# A nanobody on the strands of a bacterial chemotaxis protein

The surface covered by this nanobody was built mainly from β-strands of a chemotaxis protein from Alphaproteobacteria, with nonpolar side chains lying among charged ones. All structures and outcomes described here were computed, and experiments might tell a different story.

Target sequence: MILPERVLTFTLGGEGFAIDAQCVREILEVPAITRVPGAPPFADGLVNVRGAIVPLADLSVAFDLERTCPDHEDTRVIVIETLVADEPATIGILAEKVNNVIAMDGVTVEAAPPVGMKWRSDFITGIARRDGRFVILPDLARILAEHLAQSAHA

Starting nanobody: EVQLVESGGGLVQPGGSLRLSCAASGRTFSTENMAWFRQAPGQEREFVAGIDGVTDKTLYADSVRGRFTNSRDNSKNTLYLQMNSLRAEDTAVYYCAARKYYHARISTDPNDYDYWGQGTLVTVSS

Here is the predicted structure of the unmutated complex.
Amino acid sequence: MILPERVLTFTLGGEGFAIDAQCVREILEVPAITRVPGAPPFADGLVNVRGAIVPLADLSVAFDLERTCPDHEDTRVIVIETLVADEPATIGILAEKVNNVIAMDGVTVEAAPPVGMKWRSDFITGIARRDGRFVILPDLARILAEHLAQSAHA
Amino acid sequence: EVQLVESGGGLVQPGGSLRLSCAASGRTFSTENMAWFRQAPGQEREFVAGIDGVTDKTLYADSVRGRFTNSRDNSKNTLYLQMNSLRAEDTAVYYCAARKYYHARISTDPNDYDYWGQGTLVTVSS
Repeated sequence: MILPERVLTFTLGGEGFAIDAQCVREILEVPAITRVPGAPPFADGLVNVRGAIVPLADLSVAFDLERTCPDHEDTRVIVIETLVADEPATIGILAEKVNNVIAMDGVTVEAAPPVGMKWRSDFITGIARRDGRFVILPDLARILAEHLAQSAHA
Repeated sequence: EVQLVESGGGLVQPGGSLRLSCAASGRTFSTENMAWFRQAPGQEREFVAGIDGVTDKTLYADSVRGRFTNSRDNSKNTLYLQMNSLRAEDTAVYYCAARKYYHARISTDPNDYDYWGQGTLVTVSS
């Protein structure tokens, strides 16, 4: 499997997560959220990012973790550009705290065992160990494709 | 609160080298865009070099490209500016700056930077 050269690490539900740094466009305090009535909990909000309407996703829902509180002072929106069902999309990812960027060079990545929660293995590319701590590498394309009904902008 | 402390300035002859350091503290968020600016007497602050907090890509002012190298060590939360082939016109107070939020484009506008150090003087003279 091919690993990104560099990853941005962040916290959800007390767990460490990492995503490809190359897809990150902005990291912001949480803007005013416009709730979408009837939308699933994974993506029930929209935010305005410099005039563009961006759907807001909470990966904690996909991992059965406690929902991310948007009002907490450390909560951030990580704005990414990625593919959702093979179509380009701009998505805001809620993070309880954004940590740092690390190089994946020389990092051991293992298959994900269950860790006290019901995690779908098809949502996890792997688990990295760094400094005695685990960091989850989510499969964003798989998670977003399953949890977003169509283009988030349709 | 974010604090930036520059060091490494001094007197150097033309053609010489200096390495500036900017130690950052007071935040757990380490993906900020950071930059070096400089200010000669009677002049406005001028962009020198910037680094993208997520990609580590660098942007240099035309006047320093090829002579200065911007880099950082995340384990020490420190930004470096290696200045080679120094010229008299490089004489200035050098400032380290950081943005509050990450943006994928490095800004050359000092008004886009929220946190500033106190500066370190570099004098290039015979």

Residues are numbered sequentially along each chain, without an antibody numbering scheme. The binder's CDR3 ran along target residues Val24 to Glu29, CDR1 lay by target Ile27, Asn99 and Asn100, and CDR2 reached target Arg6, Ala21 and Val101. Each variant carried two binder substitutions and was compared with the template, the best design up to that point.

## The CDR3 strand pairing and the CDR2 contact

The variant with F29L and Y102P ranked far lower than the starting design. Binder Tyr102 had lain against target Val24 through Ile27, with a main-chain hydrogen bond to Ile27, while Phe29 in CDR1 had grazed target Val98 and Asn99. The variant could not be placed reliably. Proline lacks both an aromatic ring and a backbone NH, so it plausibly disrupted the pairing, although F29L may have contributed.

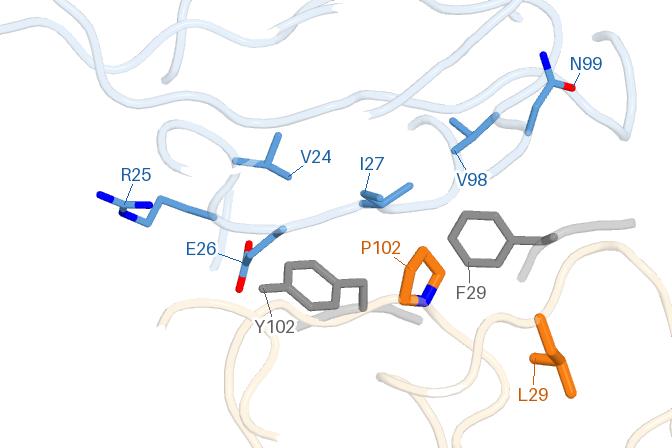
Y102P and F29L overlaid on the template's pose near target Val24 to Ile27, Val98 and Asn99, with old side chains gray, new ones orange and target residues blue. Dashes in these pictures mark polar contacts in a single prediction; the text goes by what most predictions agree on, which may be fewer bonds.

T28E with V54Q was predicted to weaken binding sharply. Binder Thr28 had made no lasting contact, but Val54 had rested on target Ala21 and Val101. No dependable binding mode emerged, perhaps because a polar amide was a poor partner for those nonpolar side chains.

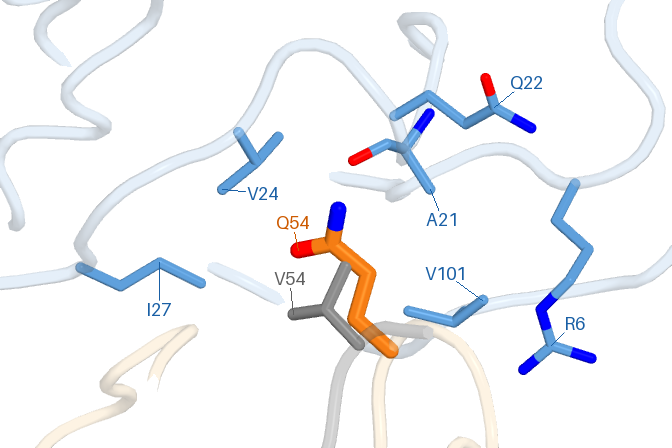
V54Q overlaid on the template's pose beside target Ala21, Val24 and Val101.

Combining Y101F and Y102H was predicted to diminish binding. Binder Tyr101 had contacted target Leu28 and Glu29 and hydrogen-bonded to the latter. Phenylalanine removed its hydroxyl, while histidine put a smaller, more polar ring at 102. With the variant's placement uncertain, the two effects could not be separated.

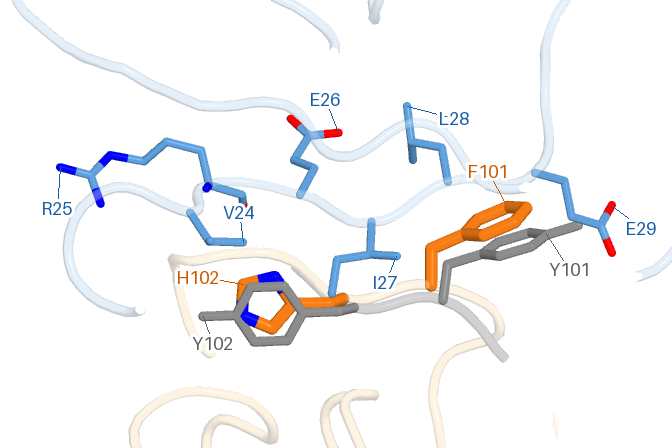
Y101F and Y102H along target Val24 to Glu29.

## CDR1 and the acidic edge of the site

T28Q and T31A left the ranking essentially unchanged. Binder position 28 stayed clear of the target, and Ala31 only brushed target Ile27, where threonine had packed against both Ile27 and Asn100. Binder Ser30 gained a hydrogen bond to target Asn100, possibly offsetting a small loss.

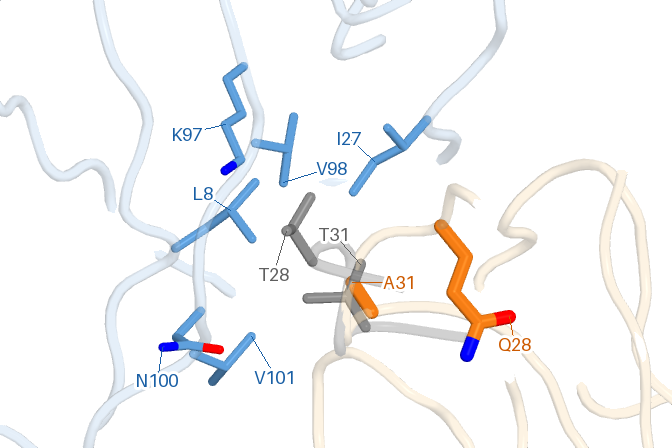
T31A and T28Q near target Ile27, Val98 and Asn100.

Predicted binding also held steady with T28V and K100L. Binder Val28 found no partner, and Leu100 gave up the lysine's salt bridge to target Glu29 without replacing it. That ion pair apparently contributed little, as is common where water competes for charged groups.

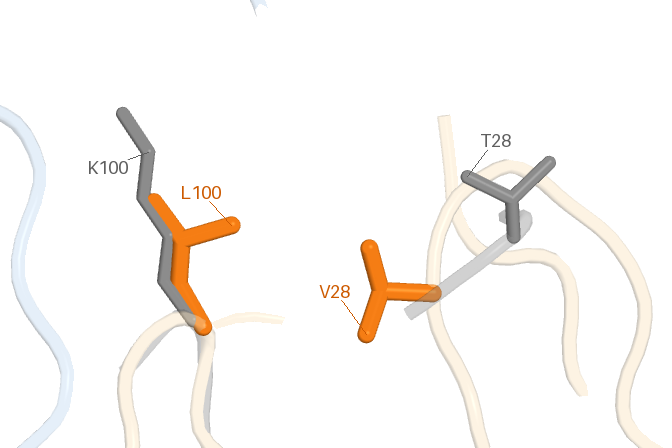
T28V and K100L, with the template overlaid on the variant's pose and no target residue near enough to draw.

The S30T and T31S variant ranked about level with the template. Binder Thr30 kept the hydrogen bond that serine had made to the backbone of target Asn99, while Ser31 barely reached target Ile27 and Val98. Threonine's packing at 31 again seemed dispensable.

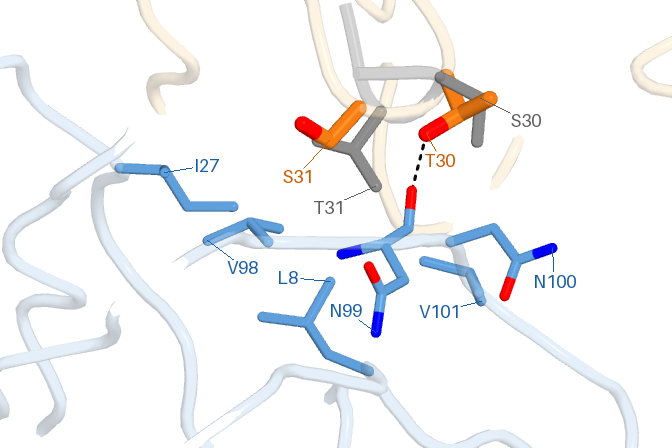
S30T and T31S beside target Ile27 and Val98 to Val101.

## Packing around target Val24 and Leu28

V54I together with A104V was predicted to strengthen binding, and this variant became the template. Binder Ile54 retained target Val101, exchanged Ala21 for Val24 and gained a backbone hydrogen bond with target Arg6. Val104 preserved alanine's packing and main-chain bond with target Arg25. The new contacts suggested that isoleucine fitted the nonpolar patch better, but valine's preference for strands could also have helped.

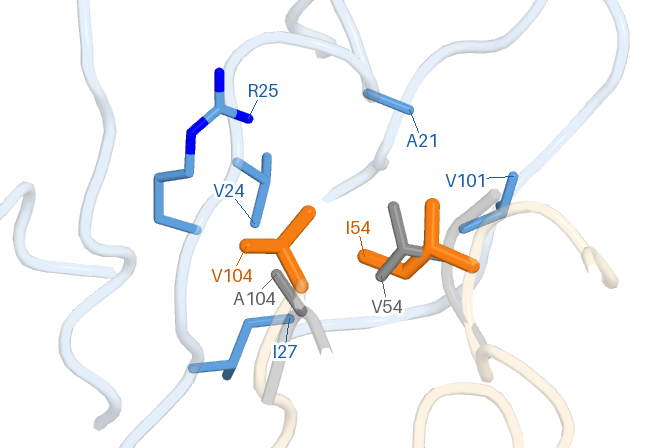
V54I and A104V with target Ala21, Val24, Arg25 and Val101.

The variant carrying S30N and Y101I ranked higher and was adopted in turn. Binder Asn30 kept the bond to the target Asn99 backbone and extended its packing from Asn100 to Asn99. Ile101 held on to target Leu28 but lost tyrosine's contacts with Glu29. The salt bridge from binder Lys100 to target Glu29 also disappeared, as did a hydrogen bond from binder His103 to target Glu26. Closer CDR1 packing or an aliphatic partner for Leu28 may have outweighed these polar losses.

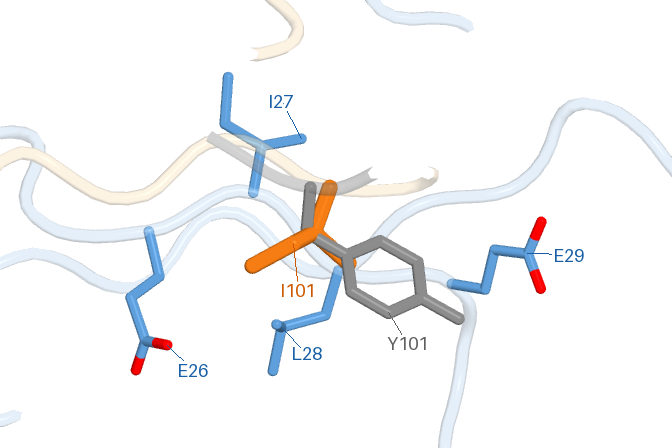
Y101I beside target Glu26 to Glu29.

R27Y with Y102L was predicted to diminish binding greatly. Binder Arg27 had sat near the like-charged target Arg76, and Tyr102 had spanned target Val24 to Ile27. No credible pose remained. Leucine can still form main-chain bonds, so the result hinted that the broad tyrosine side chain mattered too, though Arg27 was lost at the same time.

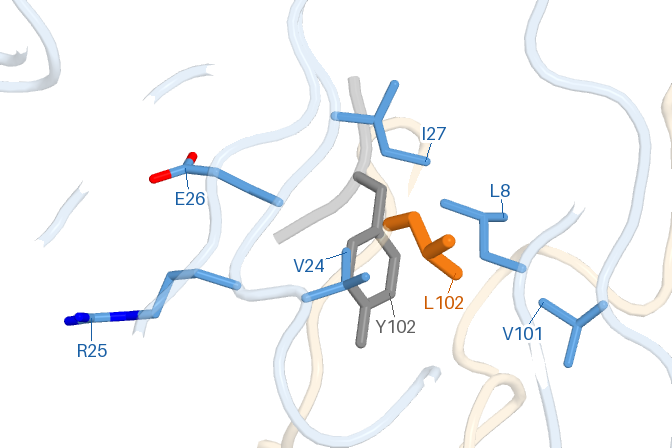
Y102L near target Val24 to Ile27 and Val101.

N30L and I101Y produced a variant that ranked lower. Binder Leu30 touched target Asn100 but could not make a side-chain hydrogen bond to Asn99. Tyr101 packed on target Leu28 and Glu29, and the binder's Lys100 salt bridge returned. Recovering contact with Glu29 was evidently not enough, and either substitution could have caused the decline.

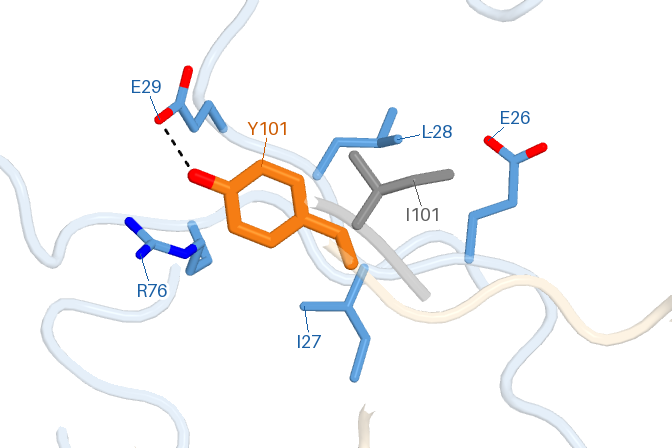
I101Y with target Leu28, Glu29 and their neighbors.

## CDR1 over target Ile27, Val98 and Val101

T31L with E32A was predicted to boost binding substantially, and both were carried forward. Binder Leu31 packed on target Val101, whereas threonine had touched Ile27. Neither glutamate nor alanine at 32 contacted the target steadily. Nearby, binder Phe29 settled onto target Ile27, and binder Arg27 gained packing and a salt bridge with target Glu73. The loop seemed to have reseated, whether through leucine's nonpolar bulk, removal of the acid, or both.

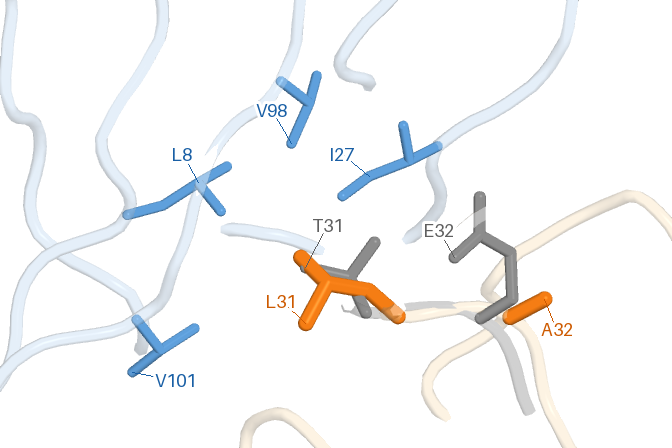
T31L and E32A near target Leu8, Ile27, Val98 and Val101.

Introducing R27N and L31F sent the ranking far lower. Binder Asn27 lost arginine's salt bridges to target Glu73 and Asp74. Phe31 left target Val101 for Ile27 and Val98, while binder Phe29 lost those same two partners and Asn30 lost its bond to target Asn99. The new ring may have displaced its neighbor, compounding the loss of charge pairing.

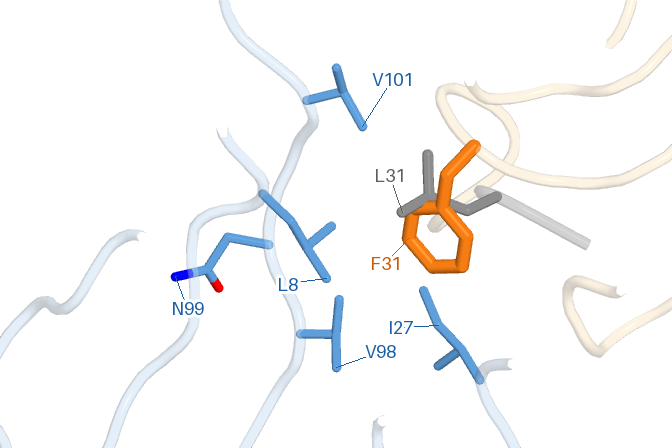
L31F among target Ile27, Val98, Asn99 and Val101.

F29W and T55E were predicted to weaken binding. Binder Trp29 kept target Ile27 but lost Val98, suggesting that the larger ring fitted less well. In CDR2, Thr55 had lightly touched target Arg6, and Glu55 made no stable contact despite its complementary charge.

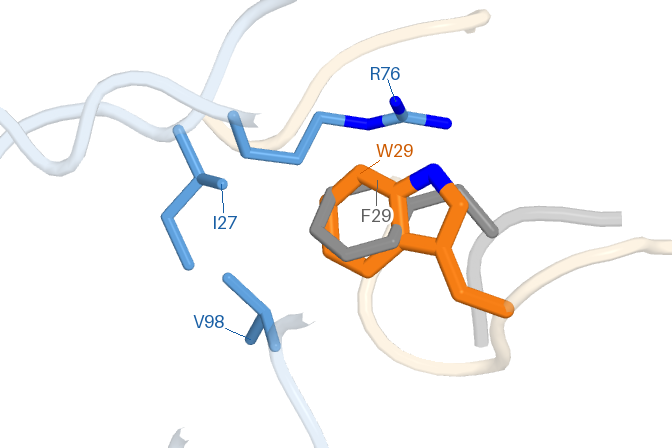
F29W near target Ile27, Arg76 and Val98.

## Target Glu26 and the neighboring nonpolar patch

I101R with H103D made little difference to predicted binding. Binder Arg101 kept isoleucine's contact with target Leu28 and turned packing on Glu26 into a salt bridge, but approached the positive target Arg50. Asp103 lost histidine's packing and hydrogen bond with Arg50 and sat by the negative Glu26. Binder Arg105 gained contact with target Arg50, while Asn30 lost its bond to target Asn99. Gains and penalties may have cancelled.

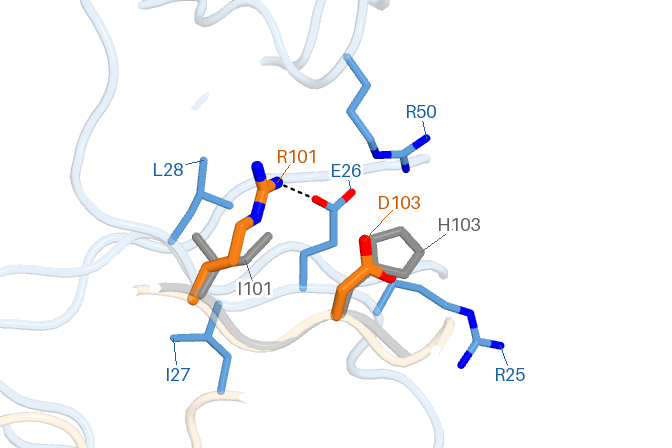
I101R and H103D with target Glu26, Leu28 and Arg50.

The L31F and I54V variant ranked much lower. Binder Phe31 lost leucine's hold on target Val101 and found no steady alternative. Val54 still touched Val101 but lacked isoleucine's contact with target Val24 and its backbone bond with Arg6. Both changes thinned the packing on one patch, a likely reason for the drop.

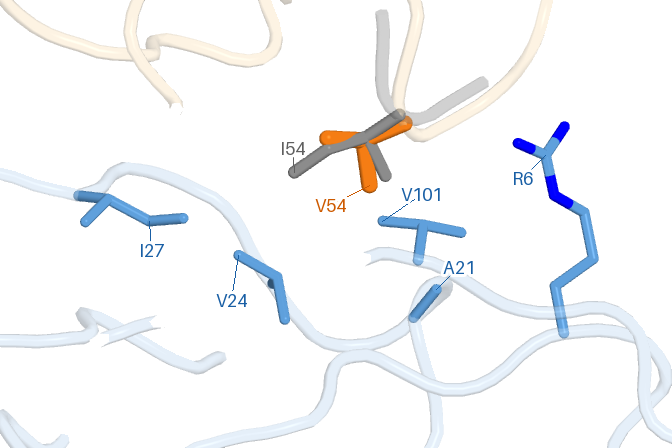
I54V beside target Arg6, Val24 and Val101.

Pairing F29W with I54R was predicted to weaken binding severely. Binder Phe29 had covered target Ile27 and Val98, and Ile54 had covered Val24 and Val101. The variant had no trustworthy placement. F29W had cost less alongside T55E, which cast suspicion on arginine, a positive charge introduced between nonpolar residues and near target Arg6.

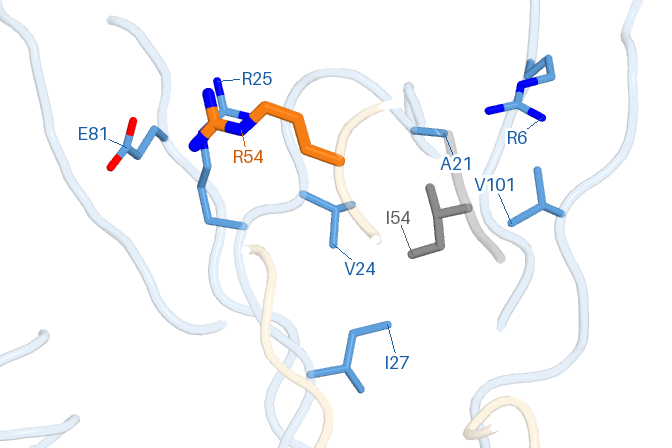
I54R overlaid on the template's pose near target Arg6, Val24 and Val101.

With H103S and V104S, the ranking hardly moved. Binder Ser103 traded histidine's contacts with target Glu26 and Arg50 for a hydrogen bond to Glu26. Ser104 kept the packing and main-chain pairing with target Arg25 and added another bond to its backbone. A few contacts elsewhere lapsed, including the bond from binder Asn30 to target Asn99. The retained strand pairing probably mattered more than either side chain.

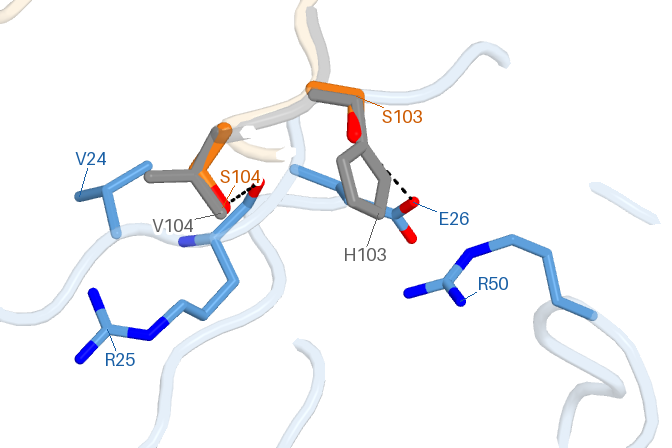
H103S and V104S beside target Arg25, Glu26 and Arg50.

## The interface as a whole

The best design was the template formed by T31L and E32A, which also carried S30N, V54I, Y101I and A104V. It ranked far higher than the starting nanobody, and its interface was modelled with confidence.

Final nanobody: EVQLVESGGGLVQPGGSLRLSCAASGRTFNLANMAWFRQAPGQEREFVAGIDGITDKTLYADSVRGRFTNSRDNSKNTLYLQMNSLRAEDTAVYYCAARKIYHVRISTDPNDYDYWGQGTLVTVSS

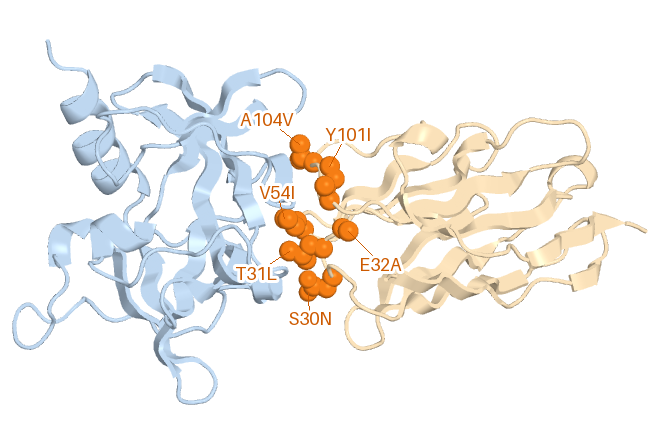
The final complex, with the target pale blue, the binder pale orange and the side chains that differ from the start shown as orange spheres.

Because substitutions came in pairs, preferences at single positions remained inferences. The predictions favored a CDR3 paired through its backbone with target Arg25 and Ile27, with tyrosine at binder position 102. Every variant replacing that tyrosine ranked lower and lacked a reliable pose. They also favored nonpolar side chains of matched size over target Val24, Ile27, Val98 and Val101: phenylalanine at binder position 29, leucine at 31 (introduced with Ala32) and isoleucine at 54.

Around that core, the favored binder had Arg27 facing target Glu73 and Asp74, a small polar residue at 30, and a side chain at 101 able to pack on target Leu28. Binder positions 28, 100, 103 and 104 tolerated the changes tried, and contact with target Glu29 appeared optional. The predictions argued against leucine or tryptophan at binder position 29, leucine at 30, phenylalanine at 31, and polar or charged side chains at 54.